Side-chain changes in a minibinder against ribosomal protein bL17

The target is bL17, a protein of the bacterial large ribosomal subunit. Its sequence is: MSYRKLGRPSDQRRAMLRNLVTDFLRYERITTTEARAKEVRKIAEKMITLGKRGDLHARRQALAYILDESVVKKLFDDIAPRYKERNGGYTRIFKLGPRRGDGAPLAVIELV

The site is a largely helical surface bordered by strands and loops, and it faces two helices of an 85-residue minibinder. The starting binder is: EETIEEKEEFLIEVAIHYGARQQRKVYLIIKLIRALESGDNGREGRANIRKIRRDIRGAIQTMRDYAEIYRKTLQFLQEQIREQQ

Predicted starting complex, target first:
């Protein structure tokens, strides 16, 4: 994805979220703010549901959002099959409390 | 519209994510060194090394993306401050 069209502040926030979701699926565990963890959870679980469908349309939808094609491949070939017998609840969030220095409420989000 | 304070908070948040990816990159480099020192040159060892190298490239790209997000947000913040002068 190109950042050349990021001309407004809201574009930067959306770009960060897309990067966070891509990283979460790549590493299966990330640390972020509590607010971002909740946003990441919502989108990541939708992406896993697309991977469970497995069809070409679902893959194209995932490719349109996730910034790294190898992560989409991992999502469809590795991550989604783990949840064949589960409907929802693919992630969990641990609250870490305020970060020293800036007070931001941090959290860890990981795959179940 | 976002306030100056909201943009400042966002810049701090982006810096946190940049730091987290840098820490991840360091972890992956150490993991790569250990995998190479293990001497496993079979199919599984080579596949593991390729995966680690791919993950390192991903961390680098994410750091570049966060740096660009930071720079553009700083530009918006600077312009907003100038408009209030």
């Amino acid at each position: 994805m190109s950042y050349r069209k990021l001309g407004r502040p809201s574009d930067q926030r959306r770009a960060m979220l897309r990067n966070l979701v891509t990283d979460f699926l790549r590493y299966e565990r990330i640390t972020t703010t509590e607010a971002r963890a909740k946003e990441v959870r919502k989108i990541a679980e939708k992406m896993i549901t697309l991977g469970k469908r497995g069809d070409l349309h679902a893959r194209r939808q995932a490719l349109a959002y996730i910034l790294d094609e190898s992560v989409v491949k991992k999502l469809f070939d590795d991550i989604a099959p783990r949840y064949k017998e589960r409907n929802g609840g693919y992630t969990r969030i641990f609250k870490l409390g305020p970060r020293r220095g800036d007070g931001a409420p941090l959290a860890v989000i990981e795959l179940v | 519209e976002e306030t100056i304070e909201e943009k400042e908070e966002f810049l701090i948040e982006v810096a946190i994510h940049y730091g987290a990816r840098q820490q991840r990159k360091v972890y992956l480099i150490i993991k790569l060194i250990r995998a190479l020192e293990s001497g496993d040159n079979g199919r599984e060892g080579r596949a593991n090394i390729r995966k680690i190298r791919r993950d390192i490239r991903g961390a680098i790209q994410t750091m570049r993306d966060y740096a660009e997000i930071y720079r553009k947000t700083l530009q918006f913040l600077q312009e907003q401050i100038r408009e209030q002068q």

Target residues Q12, R13, M16, N19, L20, D23 and Y27 line the helical part, with target T32 and T33 on a nearby strand. All structures and effects on binding here come from computational prediction, and none is measured. Each mutant is built on and compared with the parent sequence, meaning the best design so far. Residues belong to the binder unless labelled as the target's.

1. Q: V14 in helix 1 grazes target M16, and D55 in helix 2 grazes target R26 and Y27. What does V14M/D55L do? A: The predicted effect is strongly negative, and the binder can no longer be placed reliably. Crowding at 14 or loss of an acid near target R26 could be responsible, but the changes are not separated.

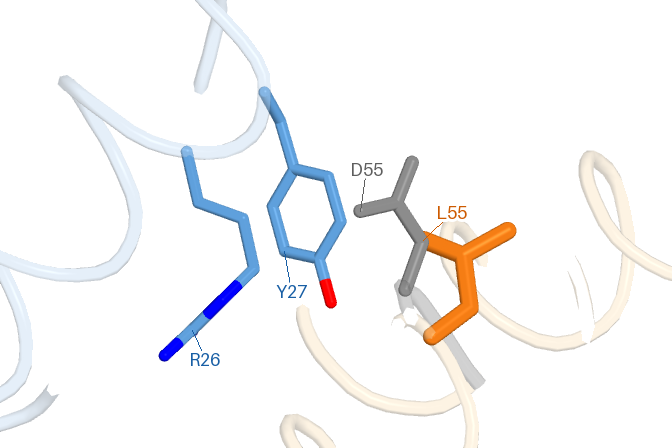
D55L overlaid on the parent's pose near target R26 and Y27, with the old side chain gray, the new one orange and target residues blue. Dashes in these pictures mark polar contacts in a single prediction; only those that persist from model to model count as bonds in the text.

2. Q: A59 in helix 2 lightly touches target Y27. How does A59Y fare? A: It is computed to be highly unfavorable, with no dependable binding arrangement. There may be too little room here for a ring.

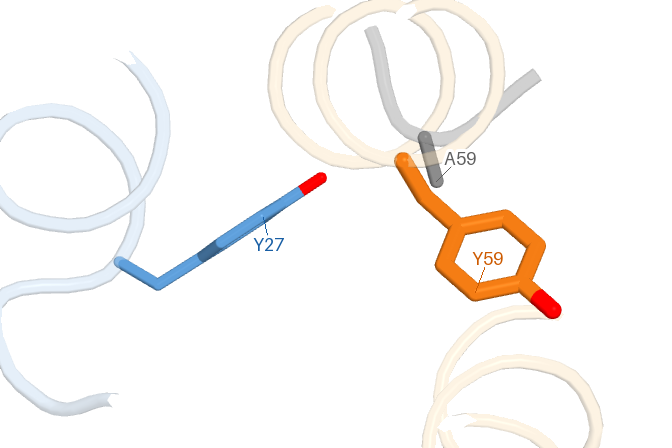
A59Y overlaid on the parent's pose beside target Y27.

3. Q: K72 in helix 2 rests against target Q12. What follows from K72W? A: The predicted effect is large and negative, leaving the binder's placement uncertain. A rigid indole may suit this polar neighbor less than a flexible, charged chain does.

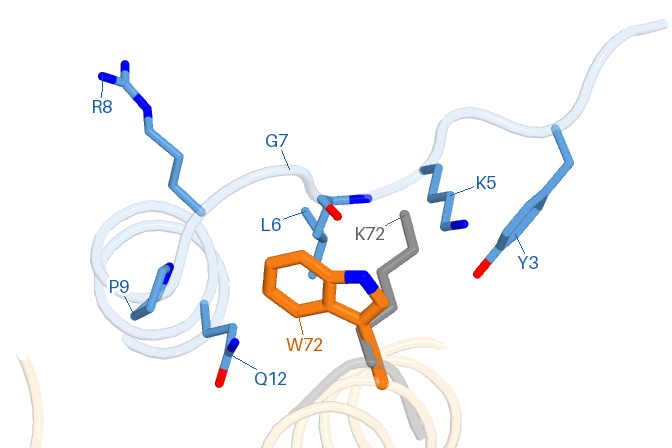
K72W with target residues including G7, R8, P9 and Q12.

4. Q: D55 lies just within reach of target R26 and Y27. What about D55S alone? A: This is computed to be very unfavorable, and no convincing complex forms. The sparse contacts do not explain so large an effect, though attraction to target R26 may contribute.

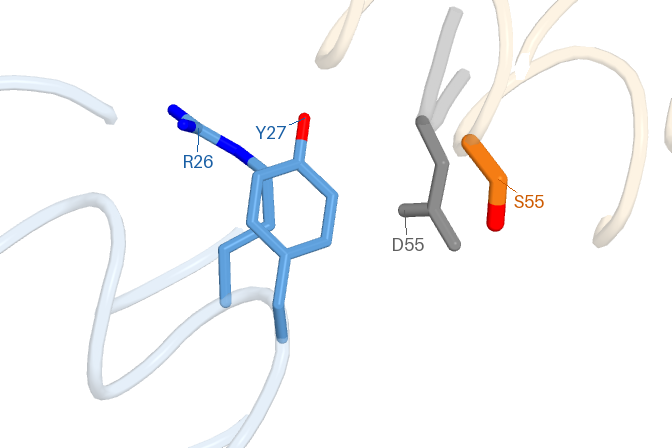
D55S overlaid on the parent's pose near target R26 and Y27.

5. Q: H17 in helix 1 contacts target M16, L20 and T32, hydrogen-bonding to the last, while Y66 in helix 2 meets target N19. What does H17N/Y66F do? A: The predicted effect is strongly positive, and both changes enter the parent sequence. N17 keeps the hydrogen bond, while F66 covers target M16, N19 and L20. L28 and D55 settle against target Y27 as R21 leaves it. Plausibly the smaller amide makes room for a nonpolar ring on the hydrophobic patch, but neither change can be credited alone.

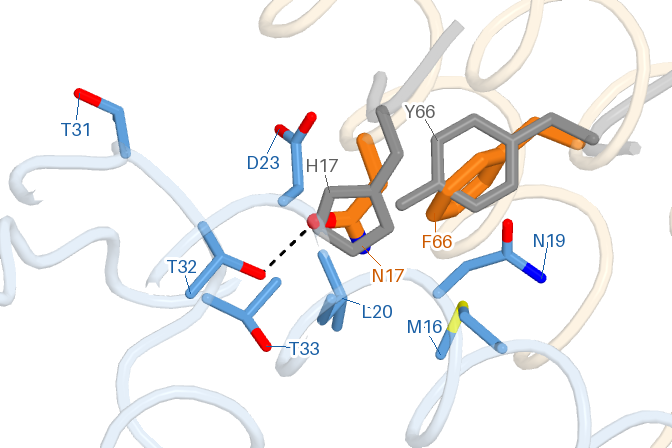
H17N/Y66F with target residues including M16, N19, L20 and T32.

6. Q: R24 in helix 1 lies against target Y27 and hydrogen-bonds to the backbone of target R29, while D65 in helix 2 contacts target N19. How does R24G/D65G compare? A: The pair is computed to be highly unfavorable. G24 has no lasting contact, and G65 only brushes target N19. Lost contacts and glycine's tendency to loosen helices may both matter.

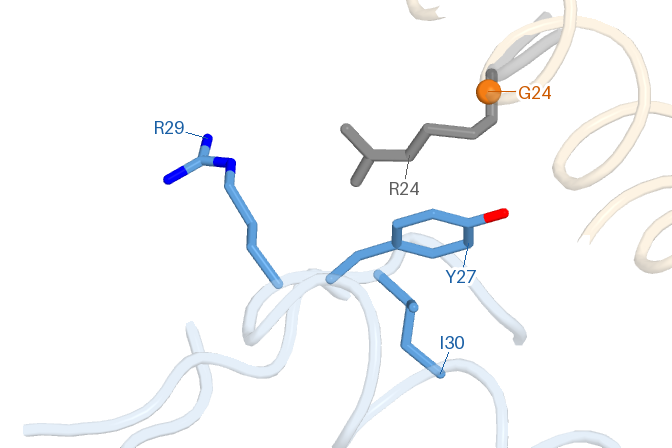
R24G with target Y27, R29 and I30.

7. Q: G58 in helix 2 skims target R26 and Y27. What happens with G58Y? A: The predicted effect is negative. Y58 leans on target R26, but L28 leaves target Y27, and E13 loses its contact with target M16 and its hydrogen bond to target T33. The added bulk probably shifts the binder.

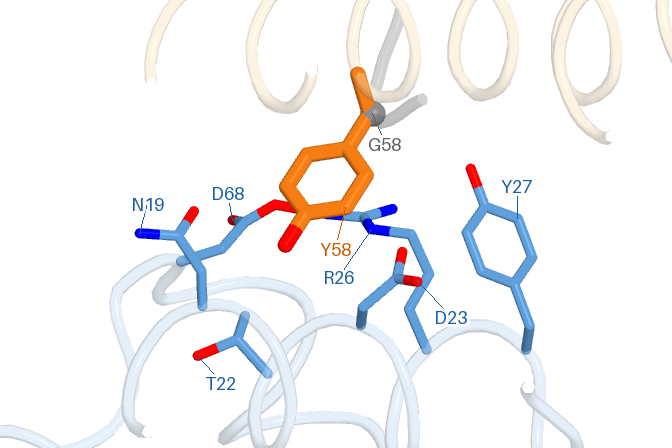
G58Y with target residues including D23, R26 and Y27.

8. Q: E13 in helix 1 touches target M16, hydrogen-bonds to target T33 and forms a salt bridge with target R36. What is the effect of E13T? A: It is computed to be strongly unfavorable, with no reliable placement. Short, neutral threonine presumably cannot replace glutamate's reach and charge.

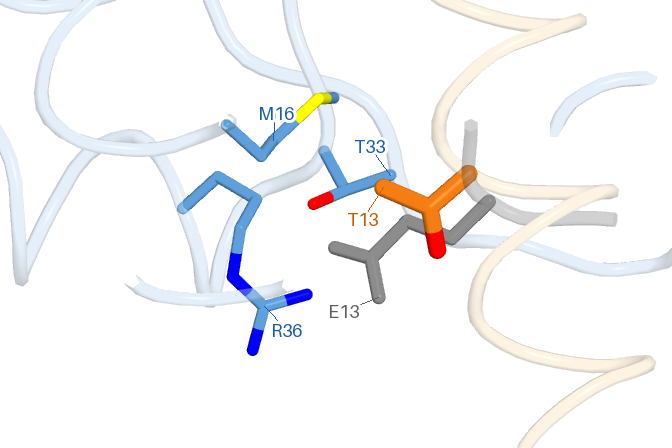
E13T with target M16, T33 and R36.

9. Q: D65 sits against target N19. What does D65N do? A: The predicted effect is positive, and N65 joins the parent sequence. It keeps the contact and adds a hydrogen bond to target N19, while I69 reaches target Q12. An amide both donates and accepts hydrogen bonds, which likely suits another amide.

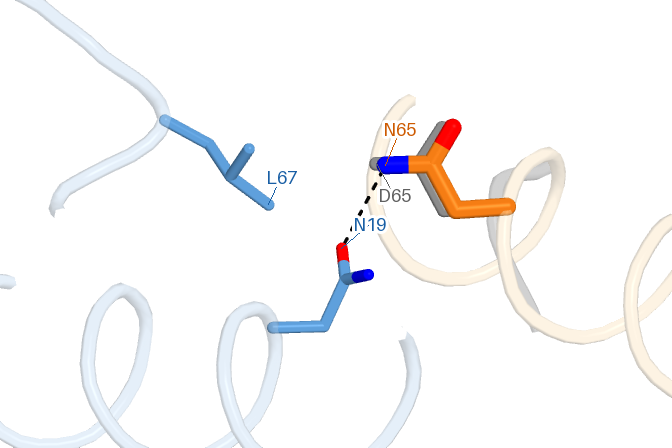
D65N with target N19 and L67.

10. Q: F10 in helix 1 nestles among target Q12, R13 and M16. How does F10Y fare? A: The change is computed to be very unfavorable. Y10 retains those contacts and hydrogen-bonds to the backbone of target Q12 and R13, yet target R13 loses its packing with E2 and its bond to the E6 backbone. Accommodating the hydroxyl seems to disturb the neighbors.

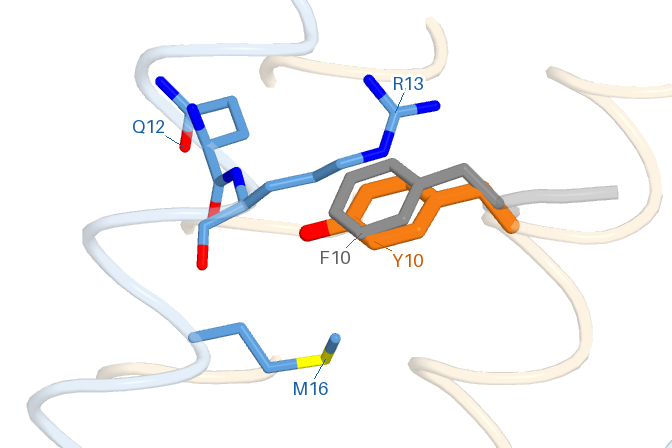
F10Y with target Q12, R13 and M16.

11. Q: Q23 in helix 1 scarcely reaches target R99. What comes of Q23S? A: The predicted effect is neutral, so the parent sequence stays. S23 makes no persistent contact, suggesting that the original one contributes little.

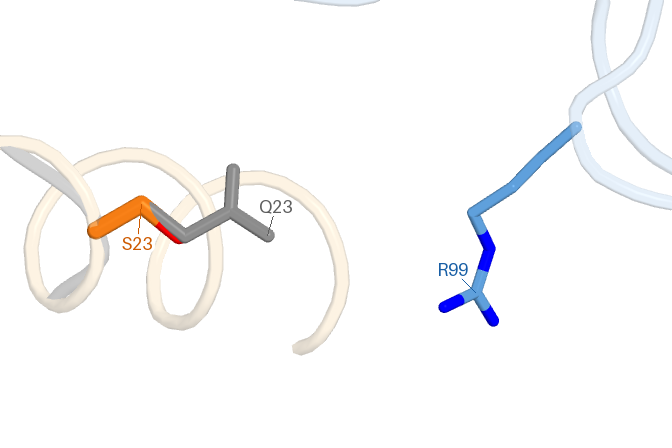
Q23S with target R99.

12. Q: Q75 in helix 2 has no regular partner on the target. What does Q75R do? A: The prediction is essentially unchanged, and Q75 stays. Arginine finds no partner either, consistent with a position outside the interface.

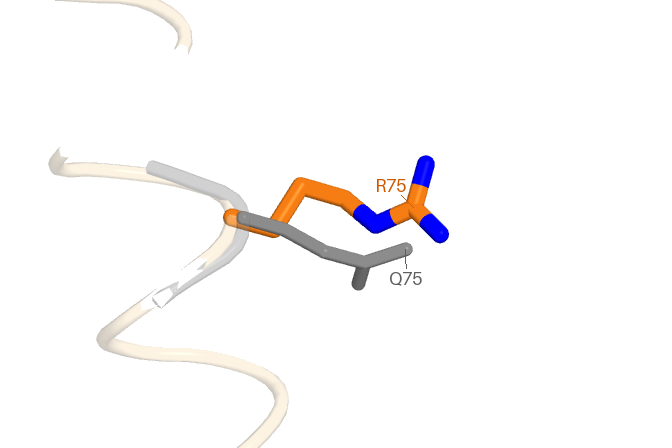
Q75R, with no target residue close enough to draw.

13. Q: F76 in helix 2 lies on target loop residues G7 and R8. What about F76E? A: It is computed to be neutral and is not kept. E76 merely grazes target Q12, so the ring's loop contacts appear dispensable.

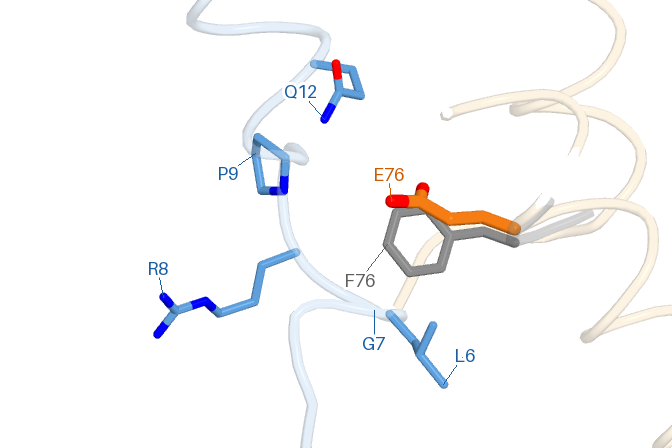
F76E with target residues including G7, R8 and Q12.

14. Q: The F10 ring spans target Q12, R13 and M16. What happens with F10V? A: Here the predicted effect is negative. V10 holds only target R13, and E2 shifts from that residue to target S10. Although V14 picks up target M16, valine at 10 is probably too small to fill the ring's space.

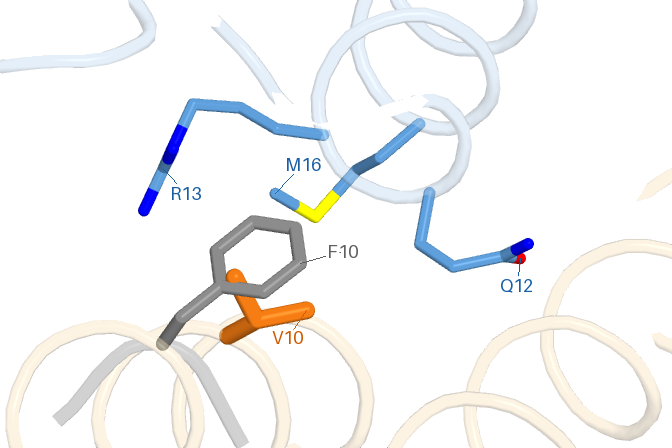
F10V with target Q12, R13 and M16.

15. Q: K72 meets target Q12, and F76 meets target G7 and R8. How does K72R/F76H compare? A: The computed result is about level, and neither change is kept. R72 still contacts target Q12, while H76 touches target G7 and hydrogen-bonds to its backbone. Arginine likely preserves the flexibility and charge that tryptophan lacks.

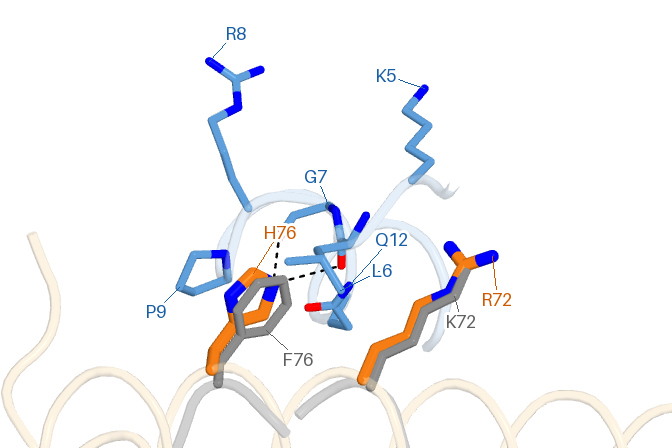
K72R/F76H with target residues including G7, R8 and Q12.

16. Q: T73 in helix 2 brushes target Q12. What does T73Q do? A: The predicted effect is negligible, and T73 remains. Q73 reaches target P9, but R21 loses a hydrogen bond to the backbone of target T31, perhaps offsetting the gain.

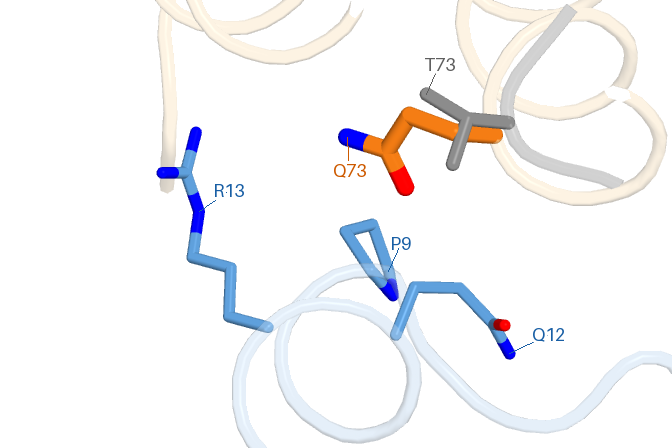
T73Q with target P9, Q12 and R13.

17. Q: A59 now hydrogen-bonds through its backbone to target Y27. What follows from A59L? A: It is computed to be highly unfavorable. L59 keeps the bond and adds packing against target Y27, so the contacts do not explain the result. Together with A59Y, it suggests that this position needs a small side chain.

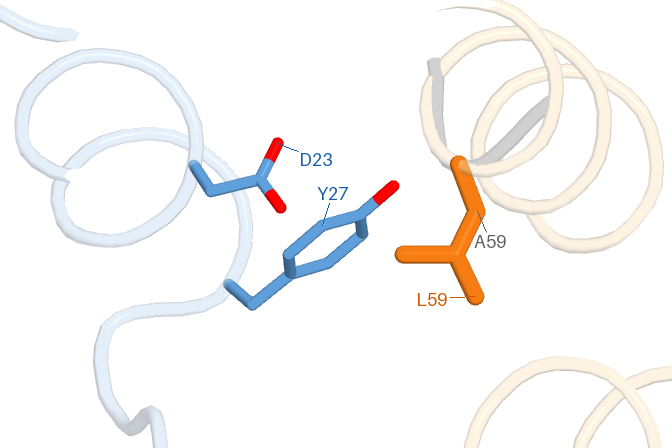
A59L with target D23 and Y27.

18. Q: F10 contacts target Q12, R13 and M16, and N65 hydrogen-bonds to target N19. What does F10D/N65Q do? A: The predicted effect is strongly negative. D10 forms a salt bridge with target R13 but gives up the other two contacts, and Q65 touches target N19 without the hydrogen bond. Other mutants at 10 suggest that losing the ring is costly, though either change could contribute.

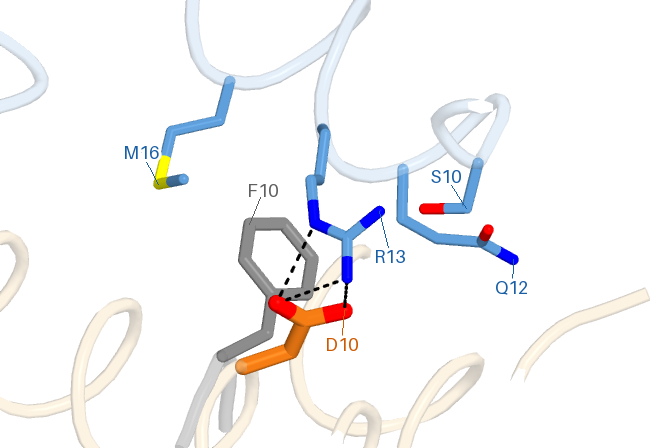
F10D with target S10, Q12, R13 and M16.

19. Q: T62 in helix 2 rests on target D23 and hydrogen-bonds to it. How does T62S fare? A: The change is computed to be favorable and is kept. S62 still bonds to target D23 and adds side-chain and backbone hydrogen bonds to target N19. V14, N17 and R21 gain packing against target M16, L20 and D23, respectively. Removing a methyl group may let the helices settle closer.

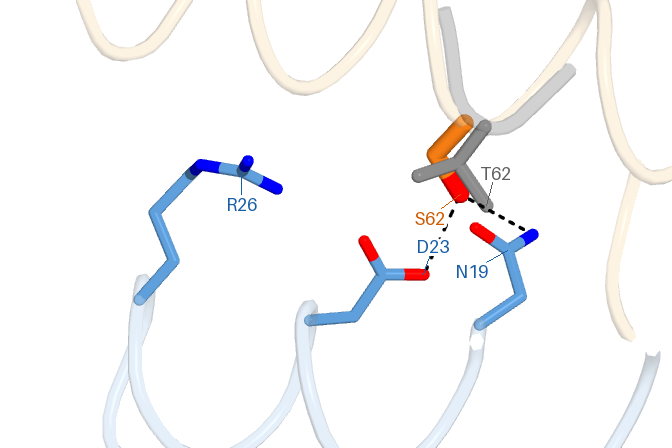
T62S with target N19, D23 and R26.

The best design overall carries H17N/T62S/D65N/Y66F. Its interface is confidently modelled, and its predicted advantage over the start is large. Its sequence is: EETIEEKEEFLIEVAINYGARQQRKVYLIIKLIRALESGDNGREGRANIRKIRRDIRGAIQSMRNFAEIYRKTLQFLQEQIREQQ

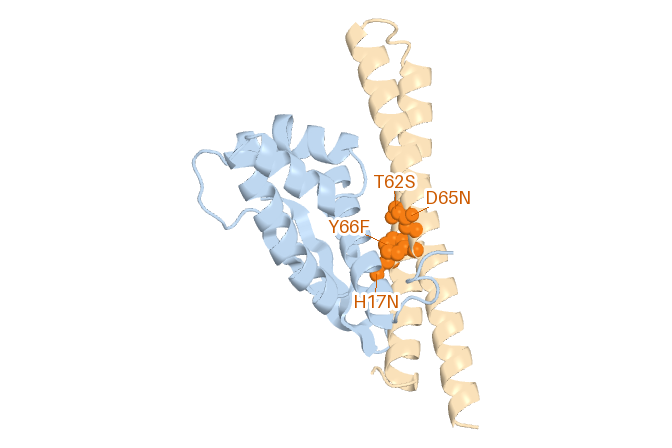
The final complex, with the target pale blue, the binder pale orange and the side chains of H17N/T62S/D65N/Y66F as orange spheres.

For this target, the predictions favor a nonpolar center surrounded by well-fitted polar groups. Phenylalanines at 10 and 66 flank target M16, with F66 assessed only alongside N17, which bonds to target T32. Compact hydrogen-bonding side chains, S62 and N65, suit the patch around target N19 and D23. The predictions also favor keeping E13 for target T33 and R36, D55 and probably R24 beside target Y27, and a flexible, positively charged residue at 72.

They disfavor bulk at 58 and 59, tryptophan at 72, a hydroxylated ring or smaller side chain at 10, and paired glycines at 24 and 65. Positions 23, 73, 75 and 76 tolerate the changes tried. An added contact is no guarantee of better predicted binding, especially when neighboring contacts are lost in exchange.